The target is a GST C-terminal domain-containing protein from Polyphaga.

Target sequence: MVVNIYKYLNPVATLLKVKLDNTKSDKAPNSTIINTVFTLLNKSNSALGPSNDLERVEIQQWIEYVLVYASHVDNVQNSKIVLKELNDVLALKTYLVSHRLTIADVLLFYVLVQLMDSLSTLEKEKYLHVCRWFDNLQQDESLRQKNKVVDFSSNFLATLVPARH

Starting binder: GRSIRELIEEFQSIHRELVDAPDEDPPPSEEFFEDLFERLEDLLDEISDDEEFKKLERIIKRYRAWAKKLEERWREERRERRRRRRRRR

Modelled complex:
Amino acid sequence: MVVNIYKYLNPVATLLKVKLDNTKSDKAPNSTIINTVFTLLNKSNSALGPSNDLERVEIQQWIEYVLVYASHVDNVQNSKIVLKELNDVLALKTYLVSHRLTIADVLLFYVLVQLMDSLSTLEKEKYLHVCRWFDNLQQDESLRQKNKVVDFSSNFLATLVPARH
Amino acid sequence: GRSIRELIEEFQSIHRELVDAPDEDPPPSEEFFEDLFERLEDLLDEISDDEEFKKLERIIKRYRAWAKKLEERWREERRERRRRRRRRR
Repeated sequence: MVVNIYKYLNPVATLLKVKLDNTKSDKAPNSTIINTVFTLLNKSNSALGPSNDLERVEIQQWIEYVLVYASHVDNVQNSKIVLKELNDVLALKTYLVSHRLTIADVLLFYVLVQLMDSLSTLEKEKYLHVCRWFDNLQQDESLRQKNKVVDFSSNFLATLVPARH
Repeated sequence: GRSIRELIEEFQSIHRELVDAPDEDPPPSEEFFEDLFERLEDLLDEISDDEEFKKLERIIKRYRAWAKKLEERWREERRERRRRRRRRR
């Protein structure tokens, strides 16, 4: 099943309040898609963009992760790999790249909505850092948009704070 | 030693080489990945102890881990193609 990356770029453009070019490119190169994301950030003058070269490199890395790995989360084996990798990354971090929300968090949030909604209680316990991160992001109505609130109201979500020291 | 800006630019050059490679036909060779990993190791050997360099180190190590998984996926695809051809014969 071929994933249409514009499914995830459309809510990004809505969030940034900028227009996404509706030209249908069935097989845009990954480099073109990455440039499109940065074009949207520049058009909106958004604080979700990088504040330095290290952040820019890491944001590009996460966009590539989406394009190569995370966009195929309807595959059960790939979804387990993605959830484990993200859970490990988020164990000591509030956000993927910075101490603040960036476009990397936003893009991955939209990519993961269906997967997070499908998780059993046991899976939510297993990937609790991803669940905390996702639940934090979905509290923002402008970010969540038309997506339903995924239920994390079990007692394992009671006040997990990332270790920073 | 090289500045962090110079290391970032070299890493981005490596990143540009891999970013479109998954869509290529034929996919990248084992030699491509061997060269890529050697260059990543050379960058890691230049990392100094200060905070910004250690941030770059984490970024490079994560990228290396992802690239290794991509290489493993392509190795499995090549083995499966060989098995299919033998069964047809």

All structures and shifts in binding described here are computational predictions, unconfirmed by measurement.

## Mutant 1

Given I8→M, D20→L and R62→M, the binder is expected to fall far short of the starting design, which remains the incumbent. Originally, I8 in helix 1 rests on target L54, D20 hydrogen-bonds to target N30 and S31, and R62 in helix 3 engages target E58 and Q61. Nonpolar replacements cannot supply those polar bonds, a plausible cost, but the mutant cannot be placed reliably on the target.

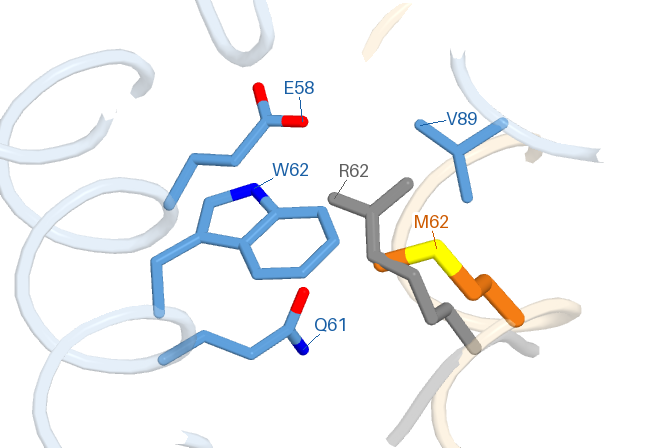
R62→M overlaid on the incumbent's pose, with the old side chain gray, the new orange, and target E58, Q61, W62 and V89 blue. In every panel, a dashed line is a polar contact in that particular model; the text follows the consensus of the predictions, so the two can differ.

## Mutant 2

With H15→Q and W66→L, predicted binding improves. Binder position 15 trades a hydrogen bond to target E64 for one to the V57 backbone, and lies against Q60. Binder L66 gives up tryptophan's contacts with target Q61, W62 and Y69, settling against E64, Y65 and V68. The smaller side chain may fit this helical surface better, though neither change is tested alone. Both are carried forward.

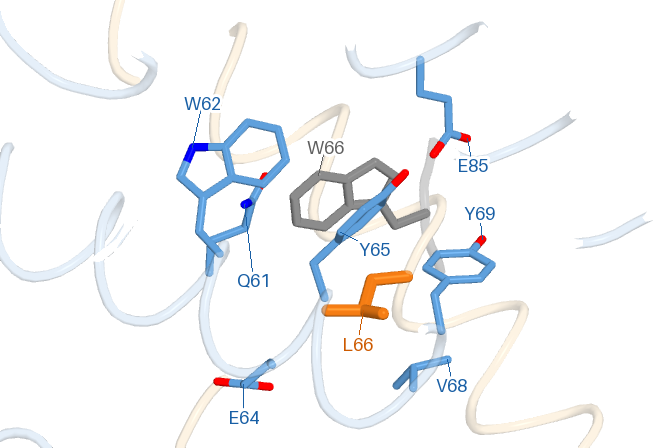
W66→L among target Q61, W62, E64, Y65, V68 and Y69.

## Mutant 3

Introduced into the incumbent, I8→N and L56→W produce a large predicted loss in binding. Asparagine loses isoleucine's hold on target D53 and L54. Tryptophan reaches target V57 as well as L54, but binder Q12 leaves V57 and D20 loses its bonds to the target backbone. Added bulk may displace helix 1 just as it loses an anchor. Neither change is kept.

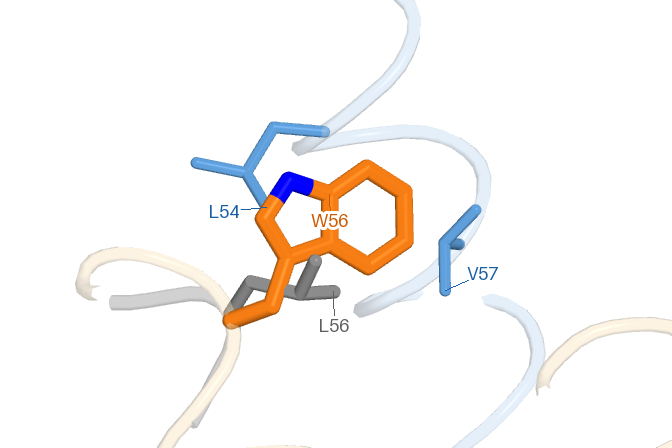
L56→W beside target L54 and V57.

## Mutant 4

Carrying I8→Y, F11→W and L66→I, the binder forms a modelled interaction far weaker than the incumbent's, and is discarded. Larger rings could crowd target L54 and V57, where binder I8 and F11 sit, and isoleucine's branching could alter the fit at target Y65. Without a dependable structure, both ideas remain conjecture.

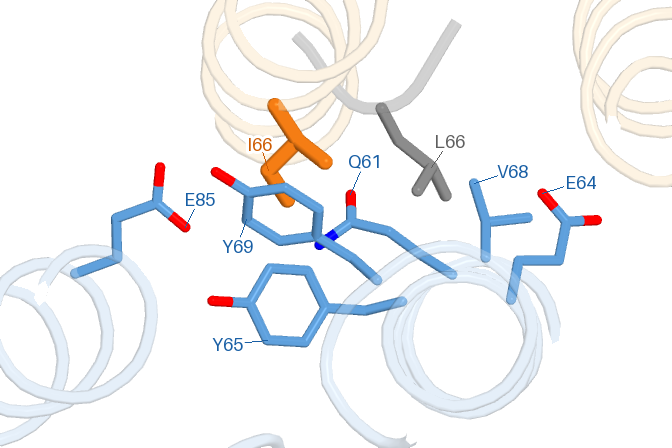
L66→I near target E64, Y65 and V68.

## Mutant 5

Given F11→L, Q15→N and L70→I, the mutant is expected to bind less well than the incumbent, which stays. Binder positions 11 and 70 still touch target V57 and V68, respectively. The shorter N15 bonds to target E64 instead of the V57 backbone, while binder Y63 loses E64, suggesting competition for that carboxylate.

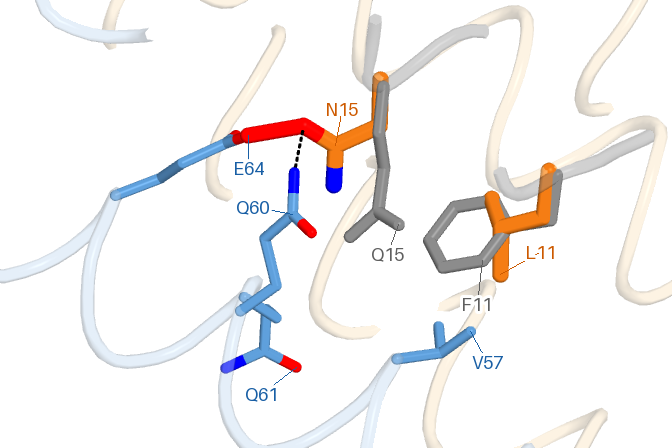
Q15→N and F11→L with target V57, Q60, Q61 and E64.

## Mutant 6

With L66→K alone, predicted binding suffers. Lysine keeps target Y65, reaches Y69 and forms a salt bridge with E85, but abandons E64 and V68. Binder Y63 also stops resting against target E64. An ion pair that must compete with water apparently does not repay the lost packing, and leucine is retained.

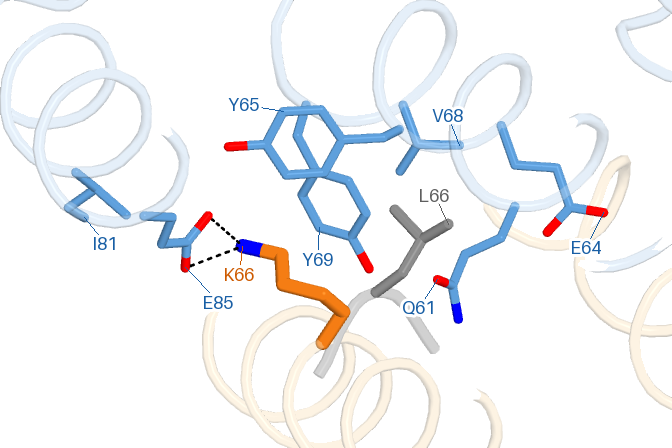
L66→K amid target E64, Y65, V68, Y69 and E85.

## Mutant 7

Introduced together, Q15→H and I59→N produce a large loss in computed binding. Histidine returns to target E64, giving up the V57 backbone bond. Binder I59 spans target L54, V57 and E58, whereas asparagine bonds to E58 and leaves both nonpolar residues. Uncovering them probably contributes to the loss. The incumbent stands.

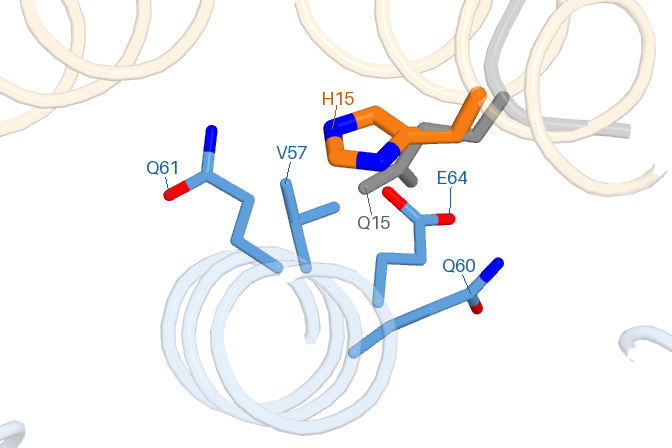
Q15→H facing target V57, Q60, Q61 and E64.

## Mutant 8

Carrying R5→I, Y63→S and R73→D, the binder is predicted to hold the target far more weakly, and the changes are dropped. Each removes a polar link: R5's salt bridge to target D53, Y63's hydrogen bond to target E64, and R73's bond to the target V68 backbone. Serine also only grazes target Q61, where the ring lay. The cost cannot be apportioned.

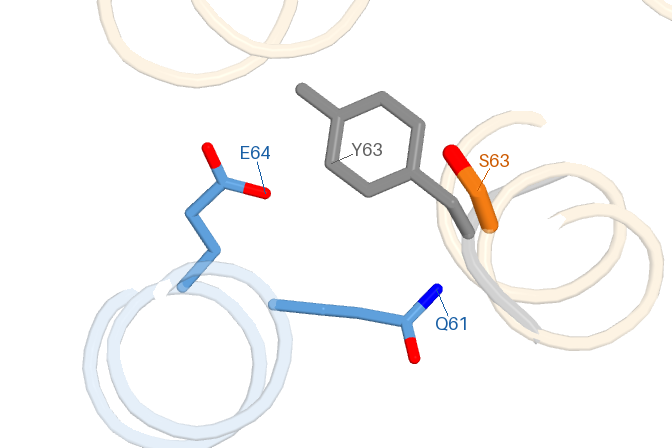
Y63→S opposite target Q61 and E64.

## Mutant 9

Given D23→R and L70→F, the mutant is expected to roughly equal the incumbent, which is kept. Binder D23 only brushes target N30, and arginine finds no lasting partner. Phenylalanine preserves leucine's contact with target V68 and adds E64. These positions may be tolerant, or their effects may cancel.

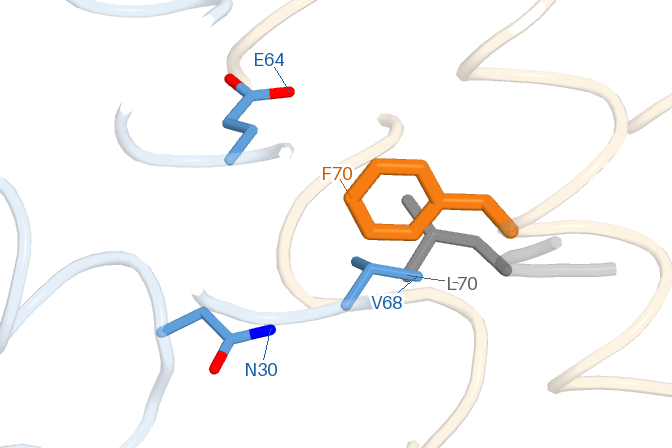
L70→F near target N30, E64 and V68.

## Mutant 10

With Y63→F, K69→Q and R73→M, modelled binding suffers greatly. Lacking the hydroxyl, binder F63 cannot hydrogen-bond to target E64 and scarcely meets it or Q61, so that bond may help seat the ring. Binder position 69 keeps target Y69 but loses V68, and position 73 exchanges its backbone bond for contact with target M1. None is adopted.

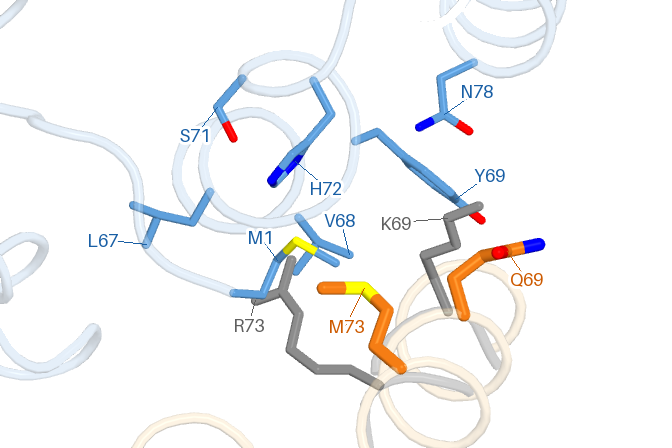
K69→Q and R73→M with target M1, V68, Y69 and H72.

## Mutant 11

Introduced into the incumbent, Q15→Y, K55→F and L66→K produce a large predicted loss and are set aside. The original residues contact target V57 and Q60, L54, and the Y65 patch, respectively, but no trustworthy arrangement emerges for their replacements. L66→K alone costs less, suggesting that one or both rings add to the damage.

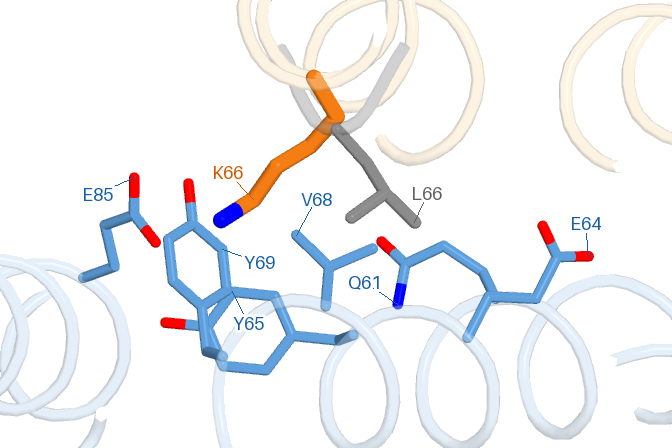
L66→K overlaid on the incumbent's pose, near target E64, Y65, V68 and E85.

## Mutant 12

Carrying Q15→E, the binder forms a weaker computed interaction than the incumbent. Glutamate has nearly glutamine's shape and still lies on target Q60, but it cannot donate a hydrogen bond to the V57 backbone, and it brings negative charge near target E64. Both effects probably matter, and glutamine stays.

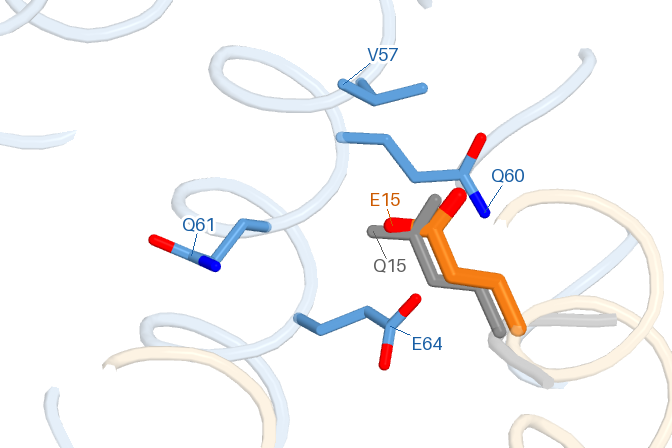
Q15→E beside target V57, Q60, Q61 and E64.

## Mutant 13

Given R5→K, I8→Q and R73→Q, the mutant is expected to bind far less well, leaving the incumbent in place. All three positions keep their partners, and Q73 adds target H72. Binder E9, however, approaches the like-charged target D53, and binder D20 loses its bond to target N30. A polar amide against target L54 may also be costly, but the contacts hardly explain so large a loss.

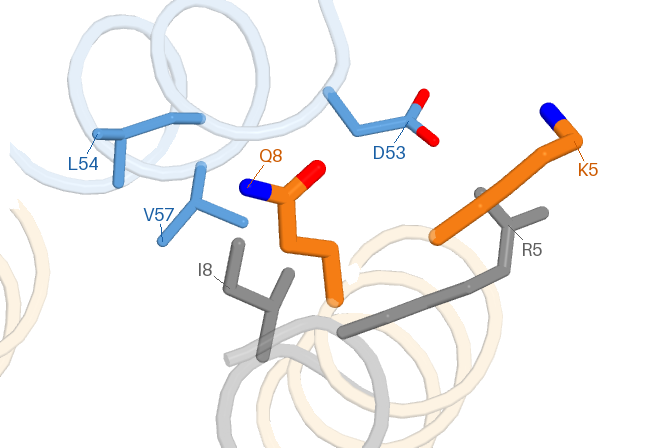
I8→Q and R5→K with target D53, L54 and V57.

## Mutant 14

With E52→M, L56→I and R73→M, predicted binding improves. Binder M52 lies against target L54, which glutamate only skimmed, and I56 maintains contact there. M73 trades the target V68 backbone bond for packing against H72, while binder D23 gains a bond to the target N30 backbone. Fuller nonpolar cover of L54 is a plausible contributor, though no change is isolated. All three are carried forward.

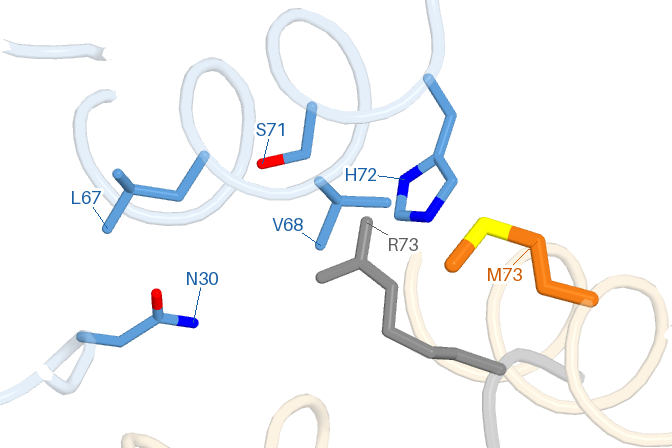
R73→M near target L67, V68, S71 and H72.

## Mutant 15

Introduced into the new incumbent, P22→L produces a predicted gain in binding and is kept. Like proline, leucine only grazes target N30 and V68, and it now brushes E64 too. Nearby, binder V19 regains target E64 and D23 engages target N30 more fully, although I8 loses target L54 and D20 its bonds to the target backbone. The benefit may be indirect, with proline's removal letting the end of helix 1 resettle.

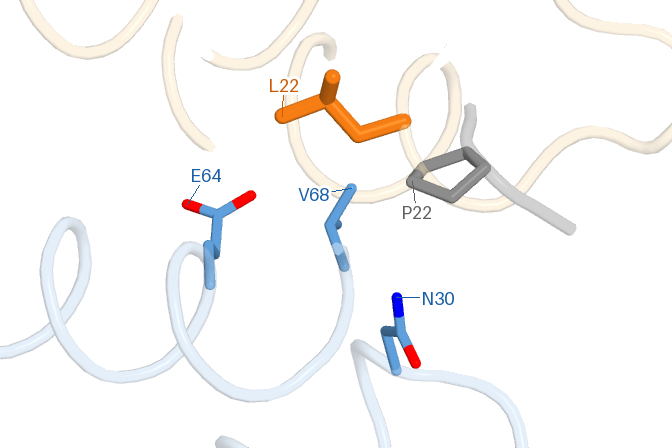
P22→L beside target N30, E64 and V68.

## What the target favors

The best design is mutant 15, which combines H15→Q, P22→L, E52→M, L56→I, W66→L and R73→M and is predicted to bind far better than the start.

Final binder: GRSIRELIEEFQSIQRELVDALDEDPPPSEEFFEDLFERLEDLLDEISDDEMFKKIERIIKRYRALAKKLEEMWREERRERRRRRRRRR

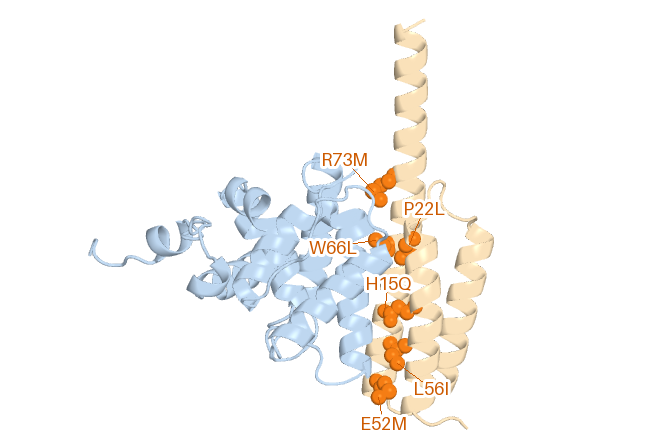
The final complex, with the target pale blue, the binder pale orange and the changed side chains as orange spheres.

The predictions favor two binder helices covering two nonpolar patches. Binder F11, M52, I56 and I59 cover target L54 and V57, while L66, L70 and M73 cover the region of target Y65, V68 and Y69. Leucine is preferred to lysine at binder position 66, and to proline at 22.

Around this packing, the favored polar groups are precisely placed. Binder Q15 donates to the target V57 backbone, Y63 bonds to target E64, and D23 to target N30. Binder R62 and K69 pair with target E58 and E85, respectively.

Single changes argue against an acid at binder position 15 and against trading packing at 66 for a salt bridge. Combined changes warn, less certainly, against replacing I8, making position 59 polar, removing the Y63 hydroxyl, or adding larger aromatic side chains around target L54 and V57.